# A nanobody against a Psychromonas phage tail assembly protein

The starting design is a nanobody (VHH) that sits on a largely acidic patch of a phage tail assembly protein from Psychromonas. All structures and binding changes described here are computed predictions, not laboratory measurements.

Target sequence: MVNKITKKVELIKPIDVEEGEPIKSVELREPRAGEMRGLSFTNIMQLDVDTMTVLIPRISDLTERQMLNLSPVNMTPLFTGVVGFFVHIDSPSE

Starting design: QVQLQESGGGLVQAGGSLRLSCAASRSLPRKTTMNWYRQPPGMQRELVATIRSLGTTYYADSVKGRFTISRDRARNTVYLQMNSLKPEDTGVYYCNAVSYEYEYDPEPNYWGQGTQVTVSS

Predicted structure:
């Protein structure tokens, strides 16, 4: 059994959809090297919008179209959520 | 090109349970959201439950705690387990699939024919 490391990111502004419930939160999977293929690690760590637009659809149920229409207020929680997979935190903090 | 077929509807007394199934005629893309809608008599179709491709679910307030949506990808089937049914749950239940696979513009949108659920008091 494979246990996937995931985190849930709450959006500031829900993403509207034509059918179903508006998206209020996004589950991100820990990126593996395969999902980062063709992307620059430096650009990921710098929160490069073009890079995140490619990466996040690979590790979530968001689509490229939804990323291209992403409200700026949602960029911080999503992008920092991604970067958080690459950093180690020794203990819980506020 | 994809056909959705609902089954499992019927007549049930209030307090009873039903399990609806929605079978797809072929595998759907990985990024497919499945929805259950219902249309009560004389009313507009309303969203009941959603399951997103990574398992996140949504339920309408009127069914929360009583209904459970689940997906079996191996069988290309989505289920709606309906417990503690009320007469207000009466209606035609429709399965809906919205599929998104690397296309830039709008997702294919598939609907089933519906299955009748009647809850008697």
């Amino acid at each position: 059994m494979v246990n996937k490391i995931t985190k849930k990111v709450e959006l500031i502004k829900p993403i509207d959809v034509e059918e179903g419930e508006p998206i209020k939160s996004v589950e991100l999977r820990e990126p593996r090297a395969g999902e980062m293929r063709g992307l620059s690690f430096t650009n990921i760590m710098q929160l490069d919008v073009d890079t995140m637009t490619v990466l996040i659809p690979r590790i979530s149920d968001l689509t490229e179209r939804q990323m291209l229409n992403l409200s700026p207020v949602n960029m911080t929680p999503l992008f920092t959520g991604v970067v958080g997979f690459f950093v180690h935190i020794d203990s819980p903090s506020e | 090109q994809v056909q959705l077929q609902e089954s499992g509807g019927g007549l049930v007394q209030a307090g009873g349970s039903l399990r609806l199934s929605c079978a797809a005629s072929r595998s759907l893309p990985r990024k497919t959201t499945m929805n259950w809608y219902r249309q009560p008599p004389g009313m507009q179709r309303e969203l009941v439950a959603t399951i997103r491709s990574l398992g996140t679910t949504y339920y309408a307030d009127s069914v929360k705690g009583r209904f459970t949506i689940s997906r079996d990808r191996a069988r290309n089937t989505v289920y709606l387990q309906m417990n503690s049914l009320k007469p207000e749950d009466t209606g035609v239940y429709y399965c809906n699939a919205v599929s998104y696979e690397y296309e830039y513009d709008p997702e294919p949108n598939y609907w089933g024919q519906g299955t009748q659920v009647t809850v008697s008091s």

Numbering runs sequentially along each chain, without an antibody scheme. The binder's framework meets the target loop spanning V17 to E21: Y37 hydrogen bonds to target E19 and the G20 backbone, and L47 rests against target G20 and E21. Nearby, binder Y58 touches target E21 and binder V98 touches target E19.

CDR1 and CDR2 gather around target D61, which forms a salt bridge with binder R52 and contacts binder K31 and L54. In CDR3, Y100 lies against target T63, D105 pairs with target R65, and E107 sits near target E18. Each step modifies the parent sequence, meaning the best design so far.

## Binder Y100 and the surrounding CDR positions

Step 1 makes Y100L, and its predicted effect on binding is neutral. The tyrosine ring rests on target T63, whereas the smaller leucine only grazes it. The salt bridge from binder D105 to target R65 also disappears, and binder R30 approaches the like-charged target R29. The ring appears dispensable here, but without a gain the parent sequence stays.

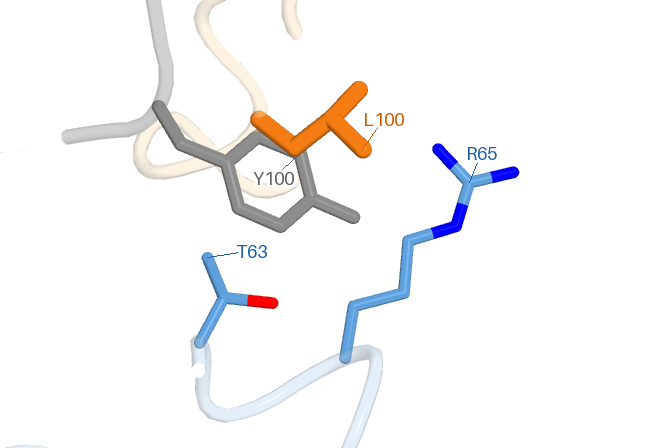
Y100L beside target T63 and R65, with the old side chain in gray, the new one in orange and target residues in blue. Here and below, any dashes link polar atoms that lie close in one sampled model; the discussion ignores those that don't recur across predictions.

In step 2, for the Y58N, V98K and Y100L variant, predicted binding deteriorates sharply. The original residues touch target E21, E19 and T63 respectively, and the variant cannot be placed reliably. Since Y100L alone is tolerated, suspicion falls on the other two substitutions. Lysine might seem to suit target E19, but it may be too long for the valine's space.

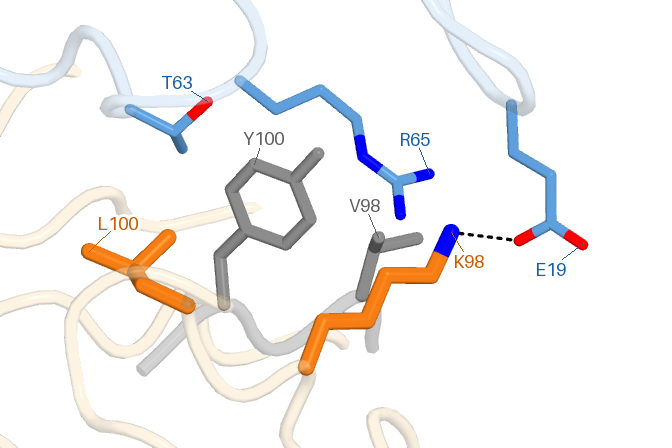
Y100L and V98K with target E19, T63 and R65.

Once S53A and N96G are made in step 3, the modelled interaction is severely undermined. Binder S53 only brushes target D61, as binder N96 does target E19, so these contacts do not explain why no dependable complex emerges. Glycine may loosen the base of CDR3, although the two effects cannot be separated.

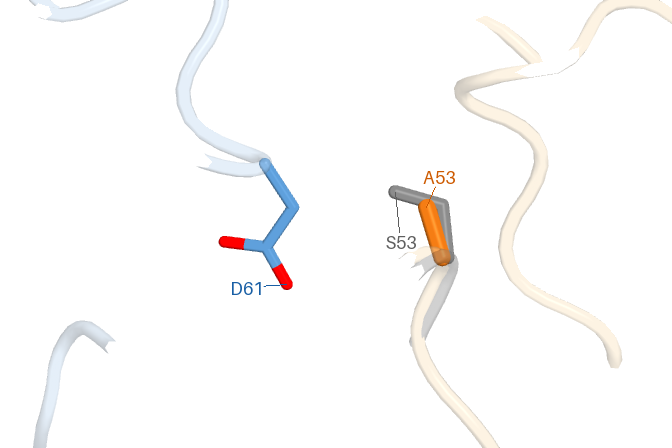
S53A near target D61, with the variant laid onto the parent's pose.

Step 4 combines N35H, N96H and Y100N, which are predicted to bind far worse than the parent sequence. Both original asparagines lie at the edge of target E19, and Y100 covers target T63. The variant has no well-defined placement. Bulkier histidines could crowd the target loop, but Y100N may also contribute.

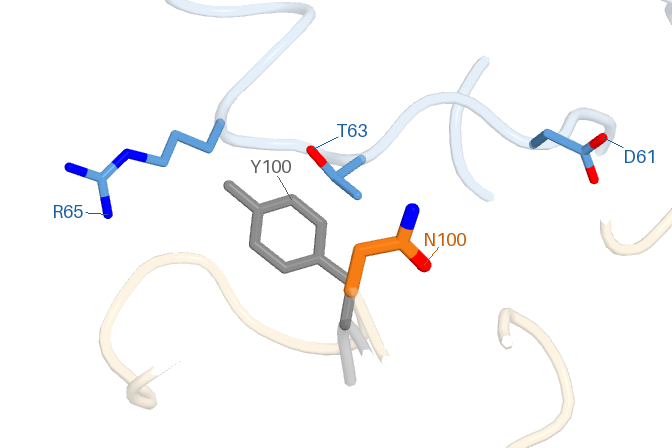
Y100N with target D61, T63 and R65.

Carrying Y100H and P106D in step 5, the binder is expected to bind like the parent sequence. Histidine keeps a flat ring against target T63, and neither proline nor aspartate at binder position 106 holds a lasting contact. The interface changes little, and the pair is not adopted.

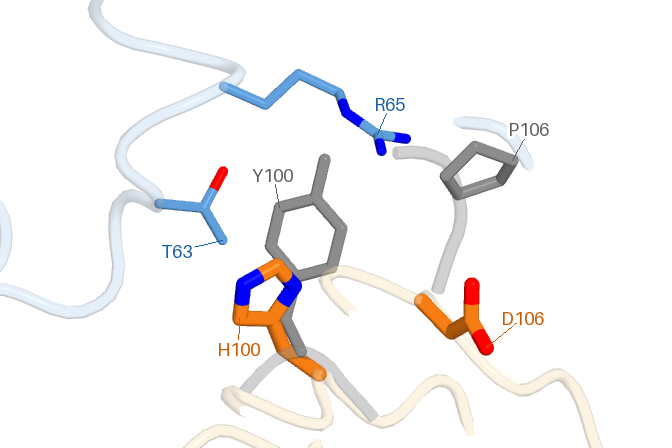
Y100H and P106D with target T63 and R65.

In step 6, the computed effect of Y100W and P106V is detrimental. The placement becomes uncertain, leaving the contact with target T63 in doubt. Tryptophan may be too large where leucine and histidine fit, or valine may reshape the loop at a position that has no steady contact of its own.

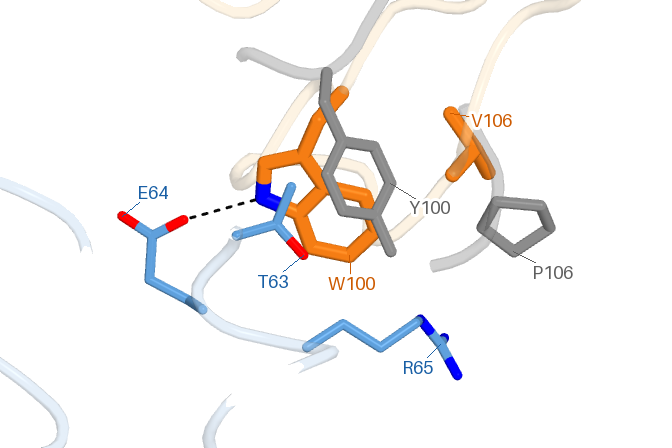
Y100W and P106V with target T63, E64 and R65.

## CDR2 and target D61

For the R52Y, E107A and P108D variant of step 7, predicted binding falls steeply, and no reliable pose remains. Binder R52 normally lies against target I23 and D61, hydrogen bonds to the target S25 backbone and forms a salt bridge with D61. Tyrosine cannot supply that charge, making R52Y a likely cause, though it is not tested alone.

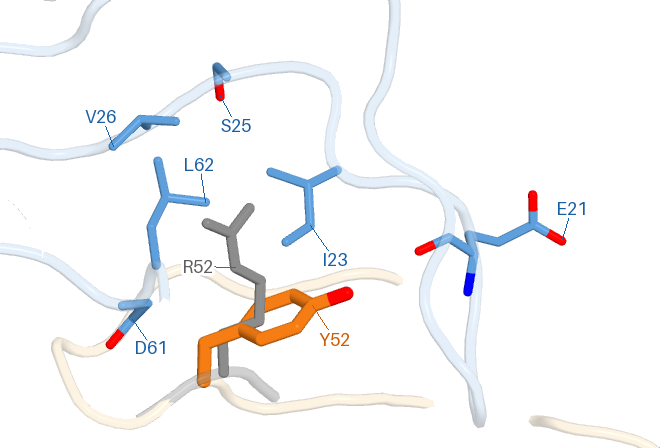
R52Y among target E21, I23, S25, V26, D61 and L62.

With P29F and L54F made in step 8, the modelled interaction is greatly weakened. Binder P29 has no stable target contact, while L54 nestles against target S60 and D61. The variant's position is unresolved. A phenyl ring may overfill the leucine's site, or losing proline may disturb CDR1. The starting design remains the parent sequence.

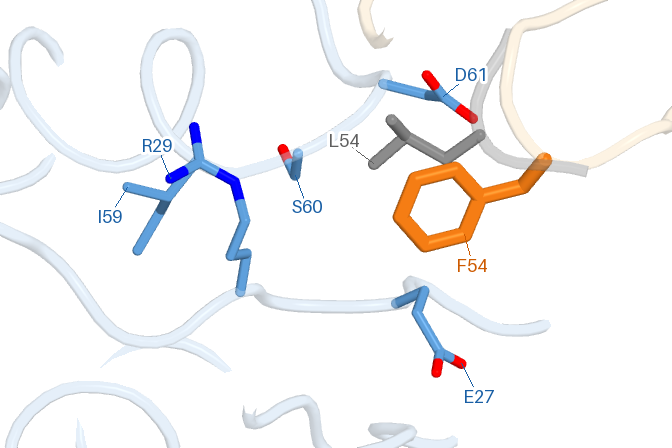
L54F with target E27, R29, I59, S60 and D61.

## CDR3, its flanks and the neighboring CDR2

Relative to the parent sequence, the D105E and P108Y variant of step 9 is predicted to bind better. Glutamate, one methylene longer than aspartate, keeps the salt bridge to target R65 and also lies against that residue. Binder position 108 makes no steady contact before or after, while binder N96 settles onto target E19. The extra reach is a plausible explanation, but a change in loop shape could matter too. Both substitutions are carried forward.

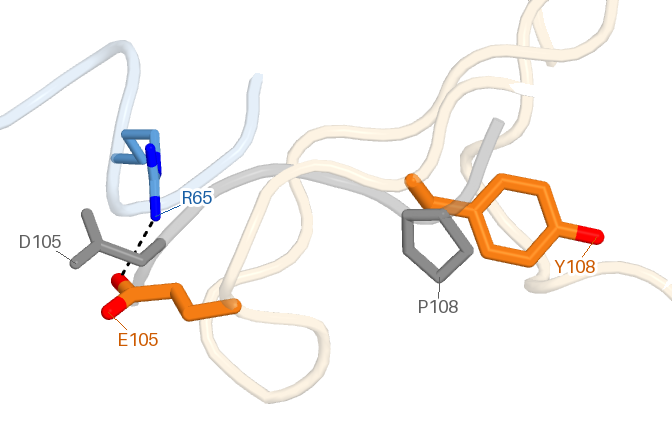
D105E and P108Y with target R65.

Carrying L54Y, V98I and Y100V in step 10, the binder is predicted to bind far worse than the new parent sequence. In that parent, binder Y100 touches target V17, hydrogen bonds to the target E18 backbone and bonds through its own backbone to target T63. The variant shortens this side chain while adding bulk near target D61 and E19. Any of these changes could account for its uncertain placement.

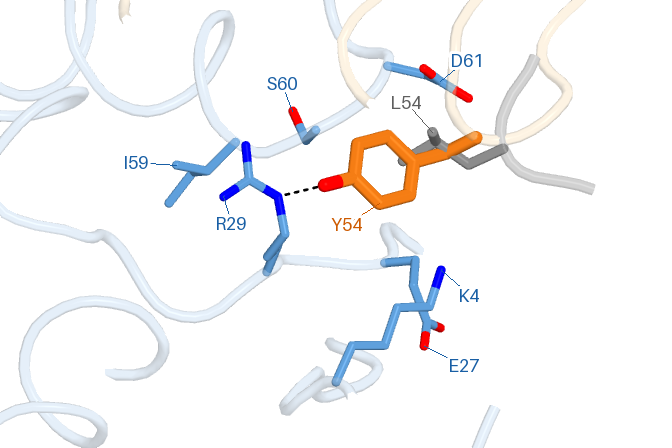
L54Y with target K4, E27, R29, I59, S60 and D61.

Step 11 introduces R52F, L54D and N109R, whose computed effect is strongly detrimental. No trustworthy arrangement emerges. Phenylalanine cannot replace the salt bridge to target D61, and aspartate would put a negative charge beside that same acid, suggesting a charge mismatch. Binder N109 only skims target E18 and E19, and the role of its replacement is unclear.

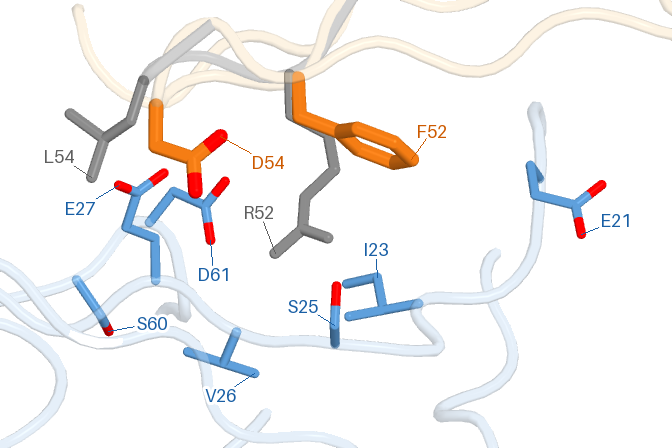
R52F and L54D overlaid on the parent's pose, near target I23, S25, E27, S60 and D61.

For the N96L variant in step 12, predicted binding deteriorates greatly. The parent's asparagine sits against target E19, and this substitution alone leaves the complex ill defined. A compact polar amide probably suits the neighborhood of a carboxylate better than a hydrophobic side chain does. This also fits the earlier losses involving N96G and N96H.

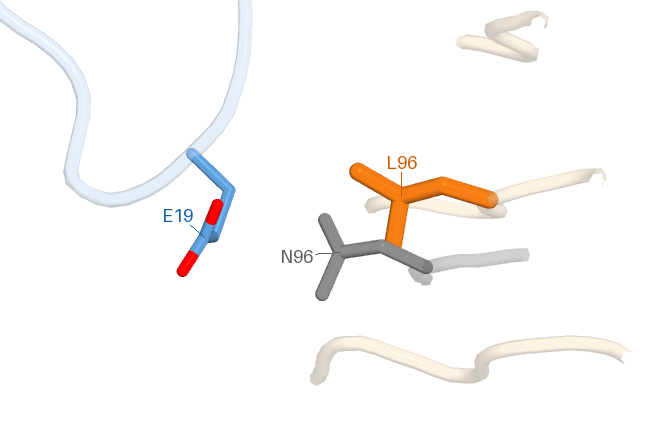
N96L beside target E19.

Once E107P is made in step 13, the modelled interaction is strengthened. The glutamate lies close to target E18, another negative charge, whereas proline makes no steady contact. Relief of repulsion is a reasonable inference, perhaps helped by a stiffer loop. E107A also removes the charge in step 7, but its companions could mask any benefit.

Elsewhere, binder L54 gains contact with target E27, and binder E103 with target T63. Binder R52 fits less closely against target D61 while keeping its salt bridge, and binder R30 nears target R29. E107P joins the parent sequence.

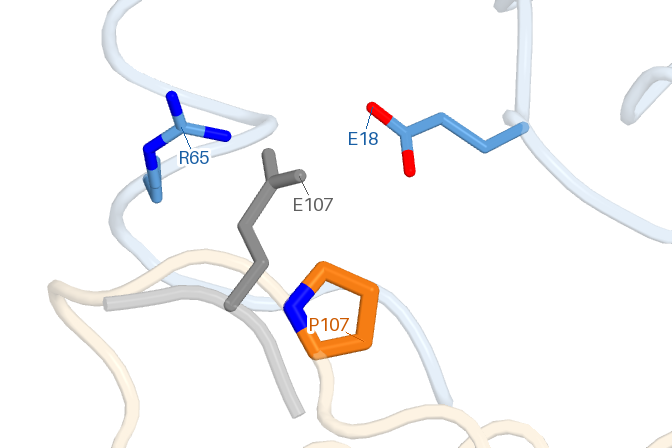
E107P with target E18 and R65.

Step 14 brings T50S, Y102S and Y104R, which are expected to bind better than the parent sequence. Binder Y104 touches and hydrogen bonds to target E64; arginine keeps the contact and forms a salt bridge instead. The backbones of binder E103 and target E64 also become hydrogen bonded. Neither new serine steadily engages the target, so charge pairing is the most visible explanation, although it is not isolated. All three substitutions are kept.

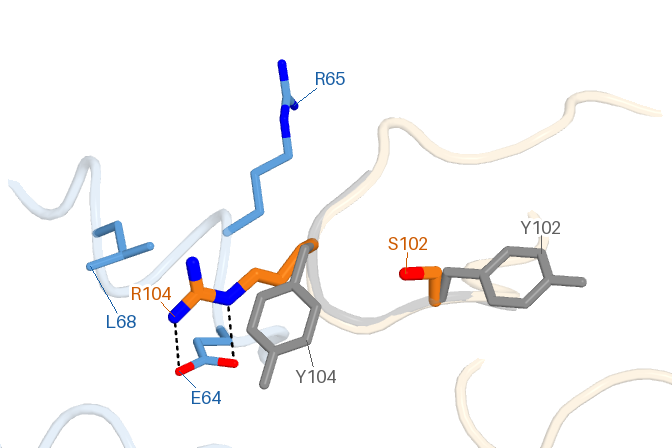
Y104R and Y102S with target E64, R65 and L68.

## The face toward target E18 and E19

Carrying V98T and N109L in step 15, the binder is predicted to match the parent sequence. Threonine largely gives up the valine's contact with target E19, while leucine extends the asparagine's contact from E19 to E18 as well. Binder N96 and P107 close onto target E19 and E18 respectively, but binder Y100 loses a hydrogen bond to target Q66. Gains and losses seem to cancel, and the parent stands.

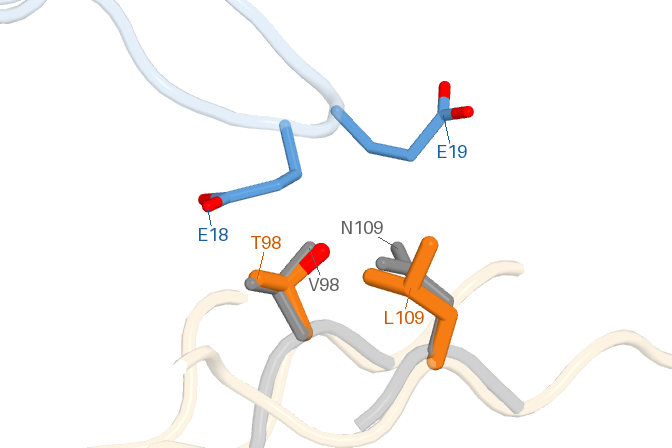
N109L and V98T with target E18 and E19.

In step 16, the predicted effect of Y100R and N109P is severely detrimental. In the parent, Y100 engages target T63 and Q66, and N109 rests on target E19. The variant finds no convincing position. Proline may distort the end of CDR3, or a long charged side chain may be unwelcome at binder position 100.

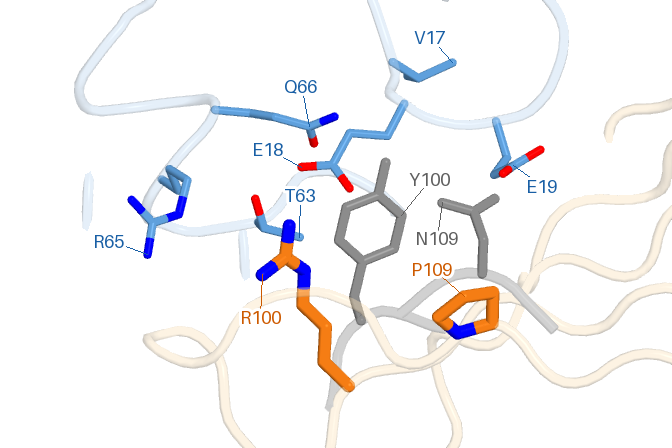
Y100R and N109P with target V17, E18, E19, T63, R65 and Q66.

## CDR2 between target E21 and D61

For the R52K, Y58H and V98K variant of step 17, computed binding drops sharply, and its pose is unreliable. Lysine retains the charge of R52 but lacks its broad guanidinium group, which may be needed to engage target D61 and the S25 backbone together. The binder residues facing target E21 and E19 change too, so the cause remains open.

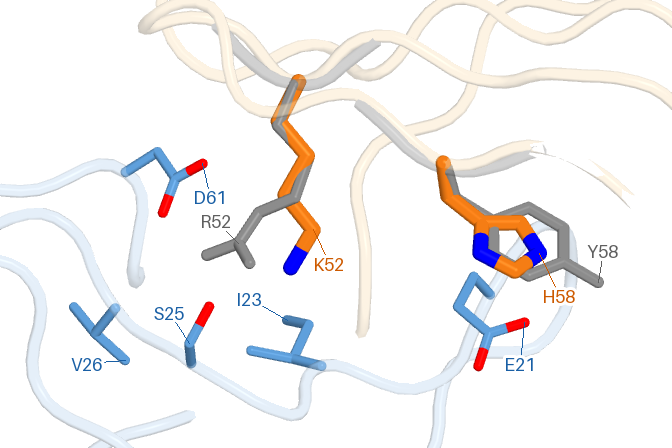
R52K and Y58H superimposed on the parent's pose, with target E21, I23, S25, V26 and D61.

Once S53E is made in step 18, the predicted interaction is badly undermined. Serine scarcely reaches target D61, while glutamate presses against it. This closer contact brings two acids together, probably causing repulsion beside the salt bridge made by binder R52. The substitution is discarded.

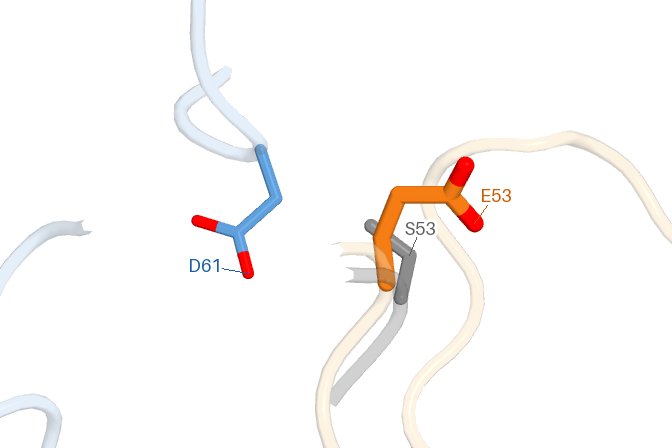
S53E beside target D61.

## The interface as a whole

The best design is the one from step 14, which carries T50S, Y102S, Y104R, D105E, E107P and P108Y. It is predicted to bind far better than the starting design, and its interface is modelled with confidence.

Final design: QVQLQESGGGLVQAGGSLRLSCAASRSLPRKTTMNWYRQPPGMQRELVASIRSLGTTYYADSVKGRFTISRDRARNTVYLQMNSLKPEDTGVYYCNAVSYESEREPPYNYWGQGTQVTVSS

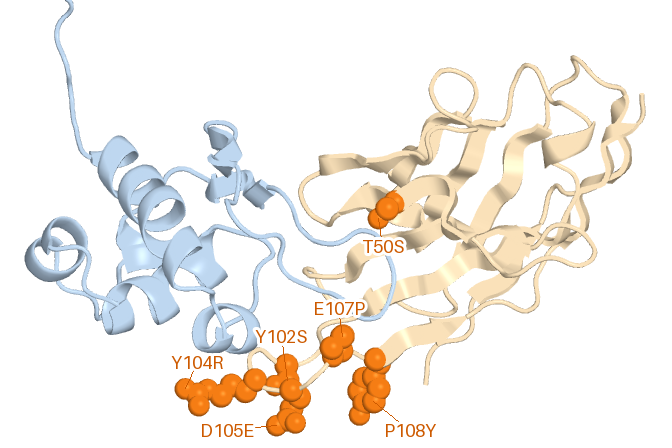
The final complex, with the target in pale blue, the binder in pale orange and side chains that differ from the start as orange spheres.

Around target D61, the predictions favor keeping arginine at binder position 52, a small neutral serine at 53 and leucine at 54. Binder K31, never varied, adds hydrogen bonds to the backbone of target P57 and L62. Along target E19 to E21, the interface rests on binder Y37, L47, Y58, V98, N109 and W111, with asparagine preferred at 96.

In CDR3, the favored designs match the local charge: arginine at 104 faces target E64, and uncharged proline replaces the acid at 107 near target E18. Glutamate at 105 arrives with a predicted gain, but in the final complex target R65 is met instead by binder P106 and the E103 backbone. Binder Y100 contacts target T63 and Q66, though leucine and histidine are tolerated there in the starting background.

The predictions argue most directly against glutamate at binder position 53 and leucine at 96. With less certainty, because the substitutions come in groups, they also disfavor replacing R52, placing an aromatic or acidic residue at 54, and placing lysine at 98.